We begin with an antibody Fv, a paired heavy-chain and light-chain variable domain, sitting against a YlbF family regulator from Eubacteriales. The structures and the verdicts on binding alike are computed with a structure-prediction model; nothing here is measured in the lab.

The target sequence: MDNVRDCMEDLVNAIRASDEYQNFKEAEERVADVPGLVERIREYCWKNYELQTSDVEDLYERMEAFEDEYREFRKNPVVAEYLESELRICRMIQEINARITNVVELMI

The starting design, our first parent: VH: EVQLVESGGGLVQPGGSLRLSCAASGFSILSGVMHWVRQAPGKGLEWVGALFPNRFEFYNSNLKSRFTISRDTSKNTVYLQMNSLRAEDTAVYYCARSGKGPSGKLEDYWGQGTLVTVSS VL: DIQMTQSPSSLSASVGDRVTITCRASESVDFVLSWYQQKPGKAPKLLIYNAKSLQSGVPSRFSGSGSGTDFTLTISSLQPEDFATYYCKQTYTPHVTFGQGTKVEIK

A model of the two together, with the target as the first chain:
């Protein structure tokens, strides 16, 4: 157990030192510095979530309309960097979790 | 089996504060959006707010100055902090989970509710 | 905020009746509309999502229709277990709203 805990702390420290983590934290700060921008990103995320979890026949057409509606918003460099850096750190965390989860697939 | 259990309700004086807990089992609170919904006695359902897996918080605009949603992922628990309570906040408070399940379809789970009574 | 208005507020019906409940939004919610059933002392139960999609485990006598601002929940042949209060809910905007409810009572 002690060795597992030590390695876990090393992993946490490596995550904090990663480009993915640092780039995301910097992007987060830039968003916070622009008045009202956090709320606009929240609204974008809400609508995107509702669309992505919908079970509608015309999802592709609705996704295109959503992307068209938010085209200028996504061109904002502060928004673009936030969304891109969030995606990168999420992918890194998902890969880590998948590797850890695969260890416990036995016997049950 | 999926279960949501609210706790922390009770009698509180006007102006007081209360923190409700929603302990989840059978799924991770990070797997979908967690909601708080309340229902005053004999009345309809009123949305209180939501907490997204990515940490974004959303609130009923009439409540957001007094209510705060938070979580502790190590305990798989969501909280509702209620401040400056008024008689009109008397209600059963439900937590609910919305999100895709393993089948890719929407899953919608609710707790049993916890009663908050604001009275002098 | 998008206001959701249900009609009627209550109705009396007999087992076997066809029951129709309407929900009107103050502005378009597209297809982002759900229907819930609630029995006394119990949490609400999801019946219909995305206006028309039947939730898993819900009997096929329940159906939903509509888009934009006008929505309908239909129970094709009312059963004894269907006496309850029904709510519509929109999640199109970040301020979720419910209809005021429709109580379906035994005649």
């Amino acid at each position: 157990m002690d060795n597992v805990r030590d390695c876990m702390e090393d992993l946490v420290n490596a995550i904090r030192a990663s480009d993915e983590y640092q780039n995301f934290k910097e992007a987060e700060e830039r968003v916070a510095d622009v008045p009202g921008l956090v709320e606009r990103i929240r609204e974008y995320c809400w609508k995107n979530y509702e669309l992505q979890t919908s079970d509608v026949e015309d999802l592709y057409e609705r996704m295109e309309a959503f992307e068209d509606e938010y085209r200028e918003f996504r061109k904002n460099p502060v928004v673009a960097e936030y969304l891109e850096s969030e995606l990168r750190i999420c992918r890194m965390i998902q890969e880590i979790n998948a590797r850890i989860t695969n260890v416990v697939e036995l016997m049950i | 089996e999926v279960q949501l259990v609210e706790s922390g309700g009770g009698l509180v004086q006007p102006g007081g504060s209360l923190r409700l807990s929603c302990a989840a089992s059978g799924f991770s609170i990070l797997s979908g959006v967690m909601h708080w919904v309340r229902q005053a006695p004999g009345k309809g359902l009123e949305w209180v707010g939501a907490l997204f897996p990515n940490r974004f918080e959303f609130y009923n605009s009439n409540l957001k100055s007094r209510f705060t949603i938070s979580r502790d992922t190590s305990k798989n628990t969501v909280y509702l902090q209620m401040n400056s309570l008024r008689a009109e906040d008397t209600a059963v408070y439900y937590c609910a989970r919305s999100g895709k399940g393993p089948s890719g379809k929407l899953e919608d789970y609710w707790g049993q509710g916890t009663l908050v009574t604001v009275s002098s | 905020d998008i206001q959701m208005t249900q009609s009627p507020s209550s109705l009396s019906a007999s087992v076997g009746d066809r029951v129709t409940i309407t929900c009107r939004a103050s502005e378009s919610v597209d297809f982002v509309l759900s229907w819930y059933q609630q029995k006394p002392g119990k949490a609400p139960k999801l019946l219909i999502y995305n206006a028309k999609s039947l939730q898993s485990g819900v009997p096929s006598r329940f159906s939903g229709s509509g888009s934009g601002t006008d929505f309908t929940l239909t129970i094709s042949s009312l059963q004894p277990e269907d006496f309850a209060t029904y709510y519509c809910k929109q999640t199109y905007t970040p301020h979720v709203t419910f209809g005021q409810g429709t109580k379906v009572e035994i005649k």

Residues are numbered sequentially along each chain. The antibody sits mostly on target helices, and target W46 is the central landmark. Heavy-chain W47, F52 and F58 pack against it, as do light-chain P94 and V96, while the backbones of light-chain T91 and T93 hydrogen-bond to it. Around that center, heavy-chain V33 and F52 rest on target Y49, and heavy-chain F56 covers target I41, R42 and C45. Towards the far edge, light-chain D30 forms a salt bridge with target R62, and light-chain N50 packs on the loop at target S54 and V56. Each trial below changes the parent, and a substitution is carried forward only if the variant becomes the new parent.

Trial 1 makes the heavy-chain substitution E57→W in CDR-H2. E57 uses its backbone to hydrogen-bond to target R42. Note: E57→W is expected to weaken the complex with the target, so the parent stays. The model settles on no trustworthy placement for the variant, which leaves no new contacts to read. A plausible reason is that a bulky aromatic ring is hard to fit where a smaller, charged side chain was.

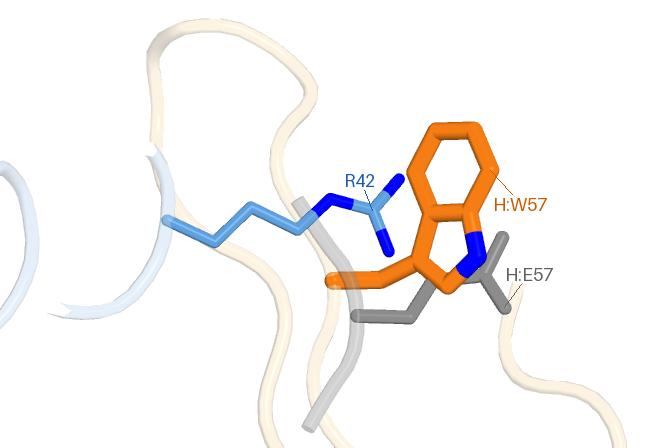
Heavy-chain E57→W, with the old side chain in gray, the new one in orange and target R42 in blue. Each close-up shows one of several predicted models, with close polar atoms joined by dashes; the text follows the consensus of the predictions, so the two can differ.

Trial 2 pairs two heavy-chain CDR-H2 substitutions, F52→Y and F56→S. F52 packs on target W46 and Y49; F56 packs on target I41, R42 and C45. The F52→Y, F56→S variant shows strongly reduced predicted binding to the target, and the parent stays. Again the modelled pose is too uncertain to interpret. Both changes add polarity to a greasy patch, and serine is also much smaller, which may be why; the pair can't tell us which change matters more.

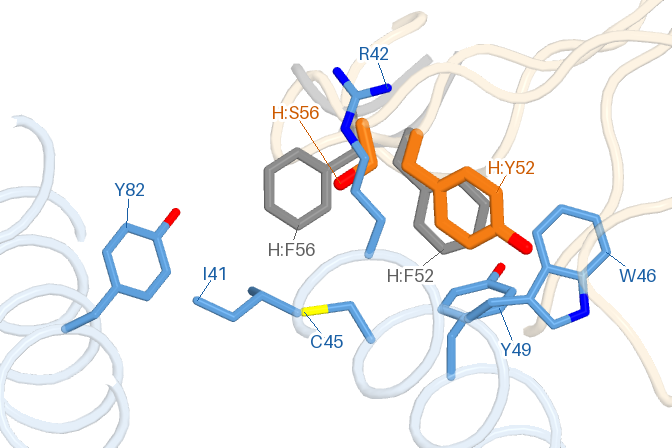
Heavy-chain F52→Y and F56→S laid onto the earlier design's pose, near target I41, R42, C45, W46, Y49 and Y82.

Trial 3 turns to the light chain, with S53→R in CDR-L2 and Y92→R in CDR-L3. S53 only grazes target D55, and Y92 only grazes target W46 and K47. So here's the deal with the S53→R, Y92→R variant: it is predicted to bind the target about the same, and the parent stays. R53 now packs on D55 and its side chain hydrogen-bonds to the D55 backbone, but R92 puts positive charge near K47, and heavy-chain R55 comes close to target K25. The attractive and repulsive charges may roughly cancel.

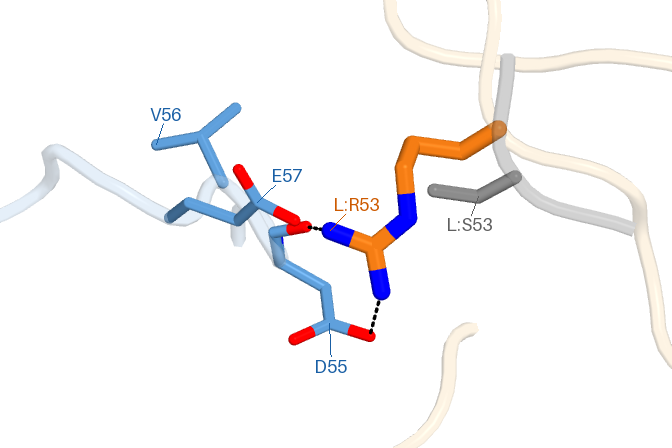
Light-chain S53→R beside target D55, V56 and E57.

Trial 4 makes the heavy-chain substitution V33→I in CDR-H1, where V33 packs on target Y49. V33→I binding outlook: likely neutral, by prediction, and the parent stays. I33 still packs on Y49. Light-chain F31 picks up target S54, while heavy-chain W47 loses its packing on target W46. Isoleucine is only slightly larger than valine and just as greasy, so a small effect makes sense.

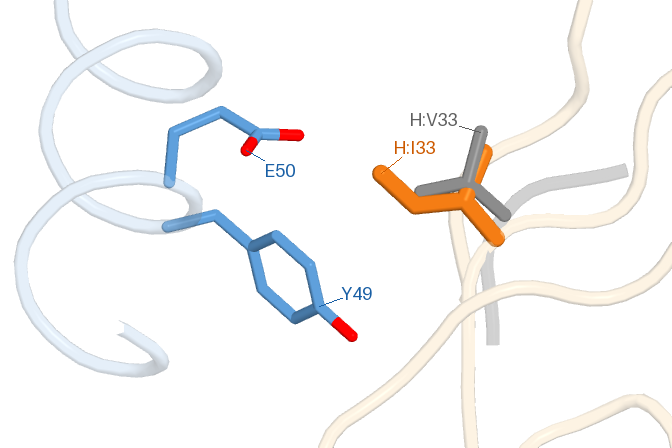
Heavy-chain V33→I beside target Y49 and E50.

Trial 5 makes the heavy-chain substitution R55→T in CDR-H2. In this parent, R55 has no steady contact with the target. It seems that R55→T, when placed in the parent, is inconsequential for predicted binding, and the parent stays. T55 makes no steady contact either, though heavy-chain F56 now packs on target Y82 and light-chain F31 on target S54. With no contact to lose at position 55, the model likely has little to penalize.

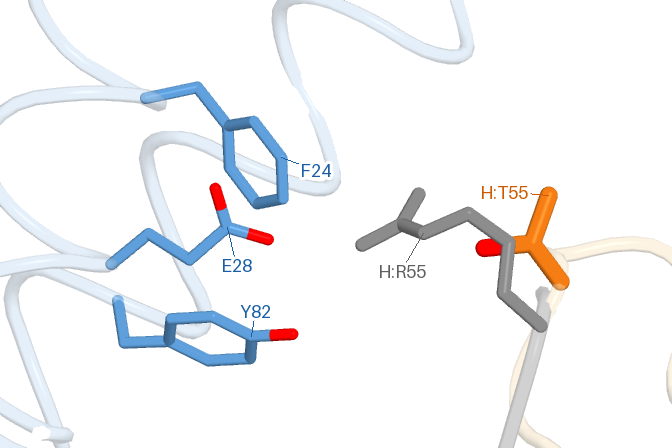
Heavy-chain R55→T, with target F24, E28 and Y82 nearby.

Trial 6 returns to heavy-chain F56, this time as F56→L. The phenylalanine packs on target I41, R42 and C45. F56→L in the binder, when compared with the parent, produces equivalent predicted binding, and the parent stays. L56 keeps only the packing on C45. Leucine is smaller and not aromatic but still hydrophobic, which may be enough here.

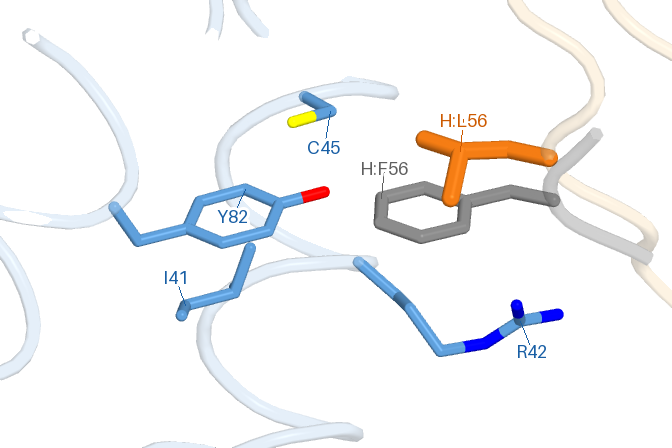
Heavy-chain F56→L beside target I41, R42, C45 and Y82.

Trial 7 makes the heavy-chain substitution G99→E in CDR-H3. G99 has only a marginal touch on target Y49. Note: G99→E is expected to leave the complex with the target essentially unchanged, and the parent stays. E99 finds no steady partner on the target, while light-chain F31 gains packing on target S54. The new charge probably points at nothing that rewards or punishes it.

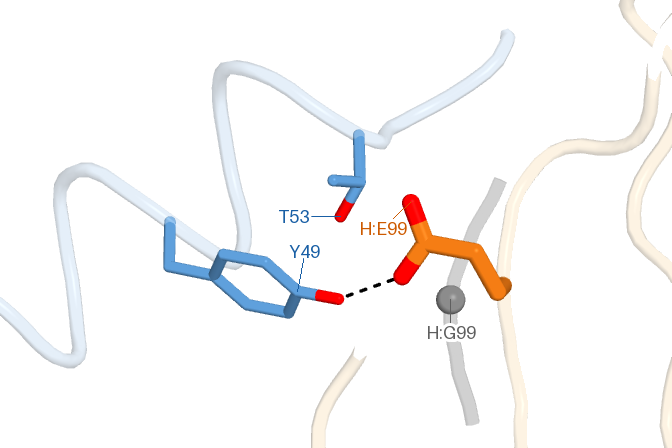
Heavy-chain G99→E near target Y49 and T53.

Trial 8 combines heavy-chain G32→S in CDR-H1 with heavy-chain F58→R in CDR-H2. G32 lies at the fringe of target Y49, whereas F58 packs on target R42 and W46. The G32→S, F58→R variant shows strongly reduced predicted binding to the target, and the parent stays. No reliable pose emerges. One likely contributor is the arginine, which swaps a hydrophobic ring for positive charge near R42, but the pair doesn't isolate it.

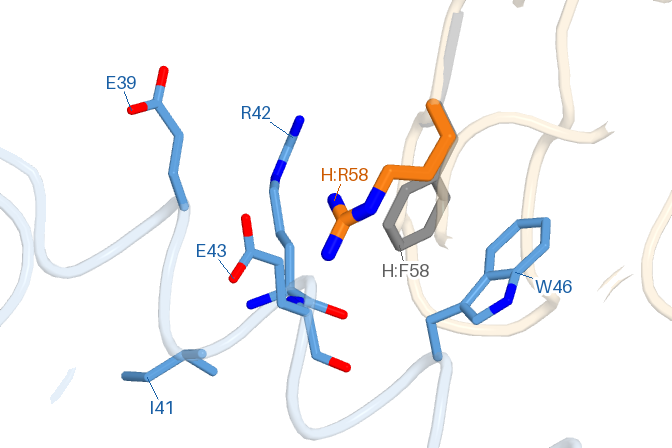
Heavy-chain F58→R laid onto the earlier design's pose, near target E39, I41, R42, E43 and W46.

Trial 9 brings back heavy-chain V33→I and adds heavy-chain N54→I in CDR-H2. V33 packs on target Y49, and N54 lightly touches target E86. So here's the deal with the V33→I, N54→I variant: it is predicted to bind the target better, and it becomes the new parent, carrying both substitutions. I33 keeps Y49, and I54 itself has no steady target contact. Nearby, heavy-chain F52 gains packing on target C45 and heavy-chain R55 gains a salt bridge with target E86, while W47 loses target W46 and F56 loses target I41. Since V33→I alone is about neutral, the gain seems to need N54→I, perhaps because removing a polar neighbor leaves E86 to R55.

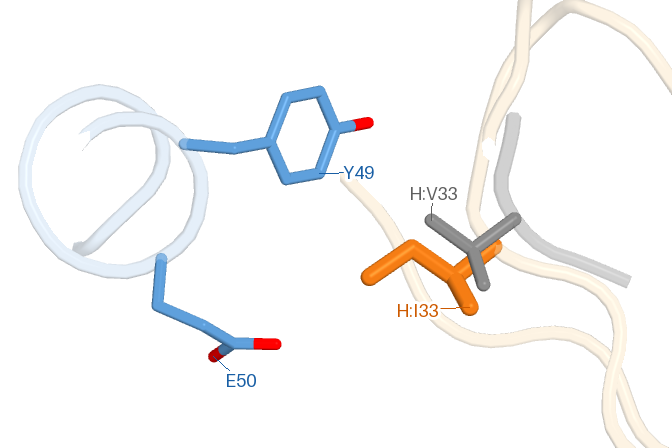
Heavy-chain V33→I beside target Y49 and E50.

Trial 10 makes the light-chain substitution Y92→L in CDR-L3. In the new parent, Y92 packs on target K47. Y92→L binding outlook: likely negative, by prediction, and the parent stays. L92 merely brushes W46 and K47, and light-chain P94 loses its packing on target E43. Leucine is smaller and lacks the aromatic ring, so it probably covers the lysine less well.

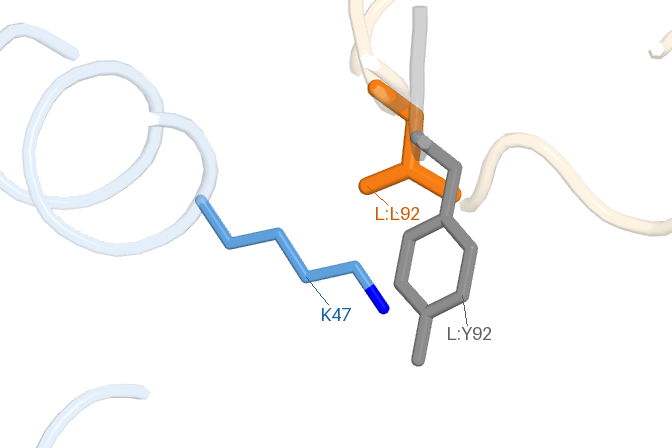
Light-chain Y92→L beside target K47.

Trial 11 makes the light-chain substitution V32→Y in CDR-L1, where V32 has only a slight contact with target E50. It seems that V32→Y, when placed in the parent, is favorable to predicted binding, and the variant becomes the new parent. Y32 packs on target E50 and L51, at the cost of light-chain N50's packing on target V56. The larger aromatic side chain likely reaches a surface that valine could not.

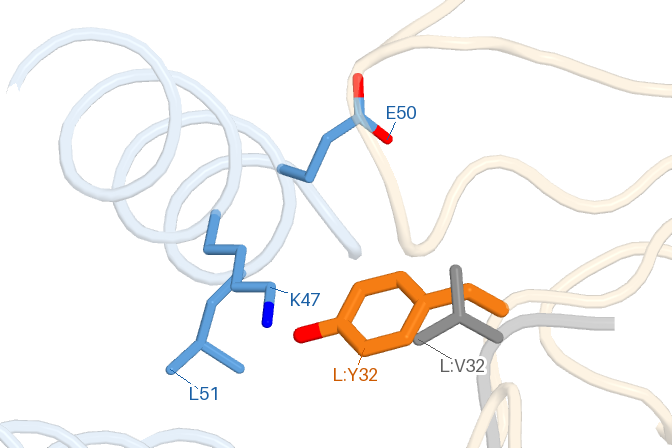
Light-chain V32→Y beside target K47, E50 and L51.

Trial 12 pairs heavy-chain R55→G in CDR-H2 with light-chain P94→I in CDR-L3. R55 now packs on target E86 and forms a salt bridge with it; P94 packs on target E43 and W46. R55→G with P94→I in the binder, when compared with the parent, produces much looser predicted binding, and the parent stays. G55 touches nothing steadily, I94 keeps only W46, and light-chain N50 gains a side-chain hydrogen bond to the D55 backbone. Losing the charge pair with E86 may contribute, though the two changes are not separated.

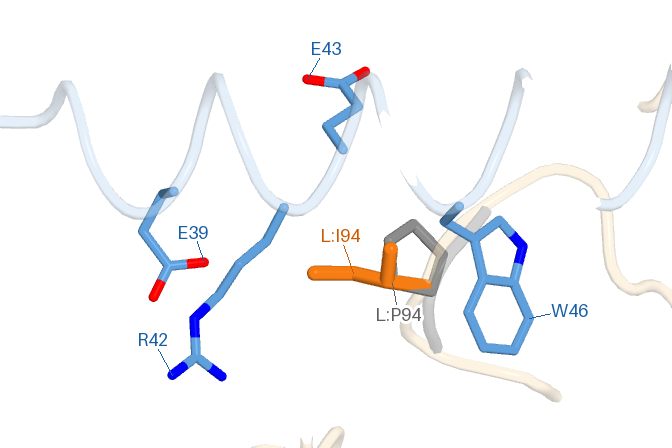
Light-chain P94→I beside target E39, R42, E43 and W46.

Trial 13 pairs heavy-chain P53→L in CDR-H2 with light-chain T91→R in CDR-L3. P53 packs on target Y49. T91 hydrogen-bonds through its backbone to target W46 and through its side chain to target E50. Note: P53→L with T91→R is expected to strengthen the complex with the target, and the variant becomes the new parent with both substitutions. L53 still packs on Y49. R91 keeps the backbone bond to W46, packs on E50 and forms a salt bridge with it, while heavy-chain I33 gains W46 and R55 gains target C45. Opposite charges at R91 and E50 offer a likely reason, but the pair shares the credit.

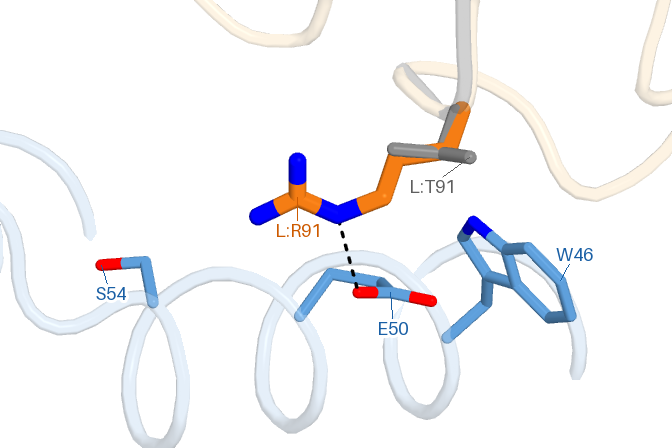
Light-chain T91→R beside target W46, E50 and S54.

Trial 14 pairs light-chain F31→T in CDR-L1 with light-chain V96→D in CDR-L3. F31 packs on target L51, S54, V56 and R62; V96 packs on target W46. The F31→T, V96→D variant shows strongly reduced predicted binding to the target, and the parent stays. The model offers no dependable pose. Both substitutions replace hydrophobic side chains with polar or charged ones, a likely problem for this surface, with the blame undivided.

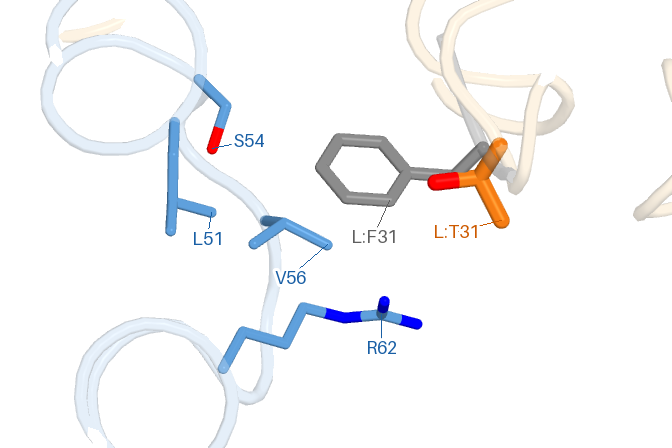
Light-chain F31→T laid onto the earlier design's pose, near target L51, S54, V56 and R62.

Trial 15 pairs heavy-chain I33→R in CDR-H1 with heavy-chain F52→Y in CDR-H2. I33 packs on target W46 and Y49, and F52 on target C45, W46 and Y49. So here's the deal with the I33→R, F52→Y variant: it is predicted to bind the target far worse, and the parent stays. R33 keeps its packing and adds a salt bridge with target E50, but Y52 is left with only a faint touch on W46. The lost hydrophobic packing at position 52 may outweigh the new charge pair.

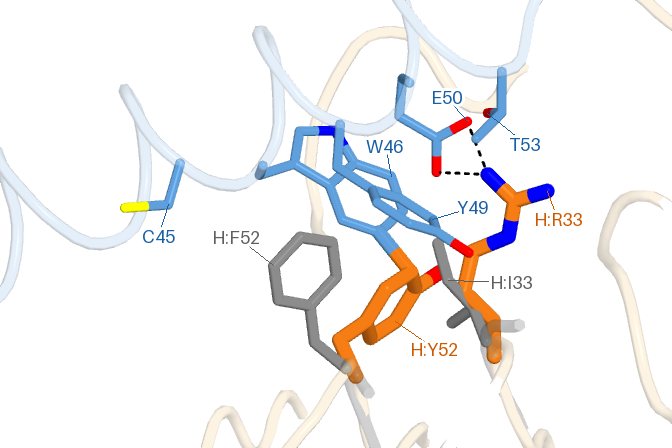
Heavy-chain I33→R and F52→Y beside target C45, W46, Y49, E50 and T53.

Trial 16 pairs light-chain N50→S in CDR-L2 with light-chain T93→Y in CDR-L3. The N50 side chain hydrogen-bonds to the target S54 backbone, and the T93 backbone hydrogen-bonds to target W46. N50→S with T93→Y binding outlook: likely strongly negative, by prediction, and the parent stays. S50 keeps its bond. Y93 trades the W46 bond for a side-chain bond to the E39 backbone and packs on target R42, E43, W46 and K47. Yet heavy-chain I33 loses W46, heavy-chain R55 loses C45 and light-chain Y92 loses K47. The much larger tyrosine may disturb its neighbors.

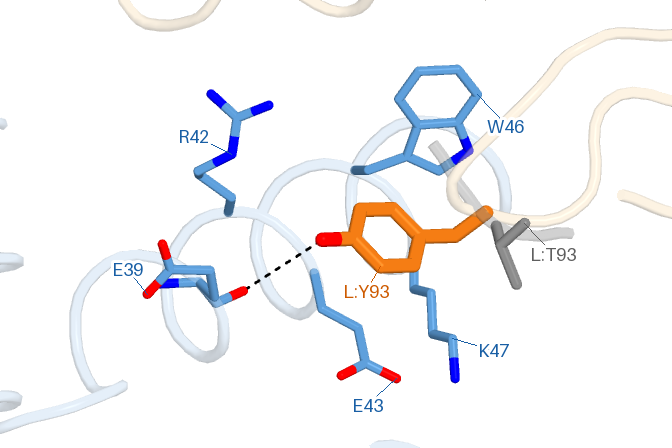
Light-chain T93→Y beside target E39, R42, E43, W46 and K47.

Trial 17 pairs heavy-chain G104→Y in CDR-H3 with light-chain V96→L in CDR-L3. G104 sits at the margin of target D55, and V96 packs on target W46. It seems that G104→Y with V96→L, when placed in the parent, is inconsequential for predicted binding, and the parent stays. Y104 remains marginal and L96 still packs on W46. Valine and leucine are both hydrophobic, which fits the even result.

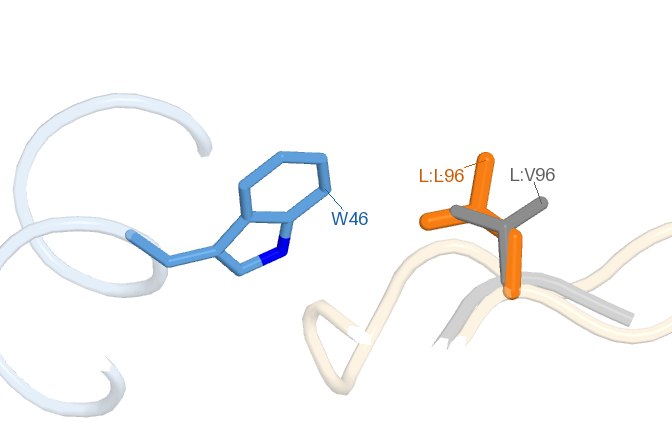
Light-chain V96→L beside target W46.

Trial 18 pairs heavy-chain L53→V in CDR-H2 with light-chain Y32→N in CDR-L1. L53 packs on target Y49, and Y32 packs on target E50. L53→V with Y32→N in the binder, when compared with the parent, produces much looser predicted binding, and the parent stays. V53 still reaches Y49, but N32 has no steady contact, and light-chain N50 loses its bond to the S54 backbone. Swapping an aromatic ring for a small polar side chain is a likely contributor, though the pair leaves this unproven.

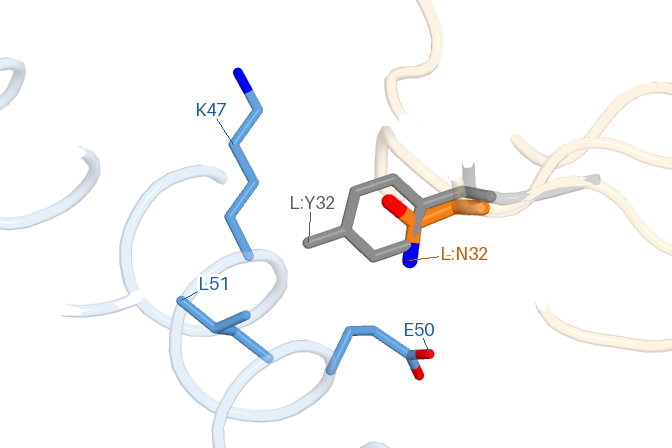
Light-chain Y32→N beside target K47, E50 and L51.

The best design overall is therefore the parent set in trial 13. It carries heavy-chain V33→I, P53→L and N54→I, and light-chain V32→Y and T91→R. Its binding is predicted to be far better than the starting design's, with moderate confidence in the modelled interface.

The final design: VH: EVQLVESGGGLVQPGGSLRLSCAASGFSILSGIMHWVRQAPGKGLEWVGALFLIRFEFYNSNLKSRFTISRDTSKNTVYLQMNSLRAEDTAVYYCARSGKGPSGKLEDYWGQGTLVTVSS VL: DIQMTQSPSSLSASVGDRVTITCRASESVDFYLSWYQQKPGKAPKLLIYNAKSLQSGVPSRFSGSGSGTDFTLTISSLQPEDFATYYCKQRYTPHVTFGQGTKVEIK

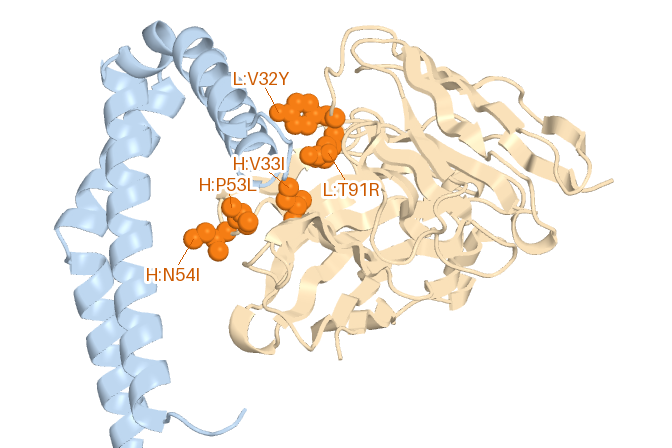
The whole final complex, with the target in pale blue, the binder in pale orange and the side chains that differ from the start as orange spheres.

What does this target want from a binder? The predictions favor a hydrophobic core around target W46, Y49 and C45. Heavy-chain position 33 suits valine or isoleucine, and arginine there appears only in a failing pair, despite its salt bridge. Keep phenylalanine at heavy-chain 52 and 58; the polar or charged replacements all fare badly, though always with a partner. Heavy-chain 56 accepts leucine, so it seems to need greasiness more than a ring. Light-chain 96 appears content with valine or leucine, and light-chain 31 is best left as phenylalanine.

Around that core, matched charge looks useful: arginine at light-chain 91 faces target E50, and arginine at heavy-chain 55 faces target E86. Position 55 tolerates threonine only in the starting design, before that salt bridge forms. Tyrosine is favored over valine at light-chain 32 and over leucine at light-chain 92, both in single substitutions.

Avoid tryptophan at heavy-chain 57, and be wary of tyrosine at light-chain 93, where extra contacts come with lost ones elsewhere. Heavy-chain 99 appears tolerant, but offers little to gain. Above all, don't judge a substitution by its own new contacts alone: check what its neighbors keep.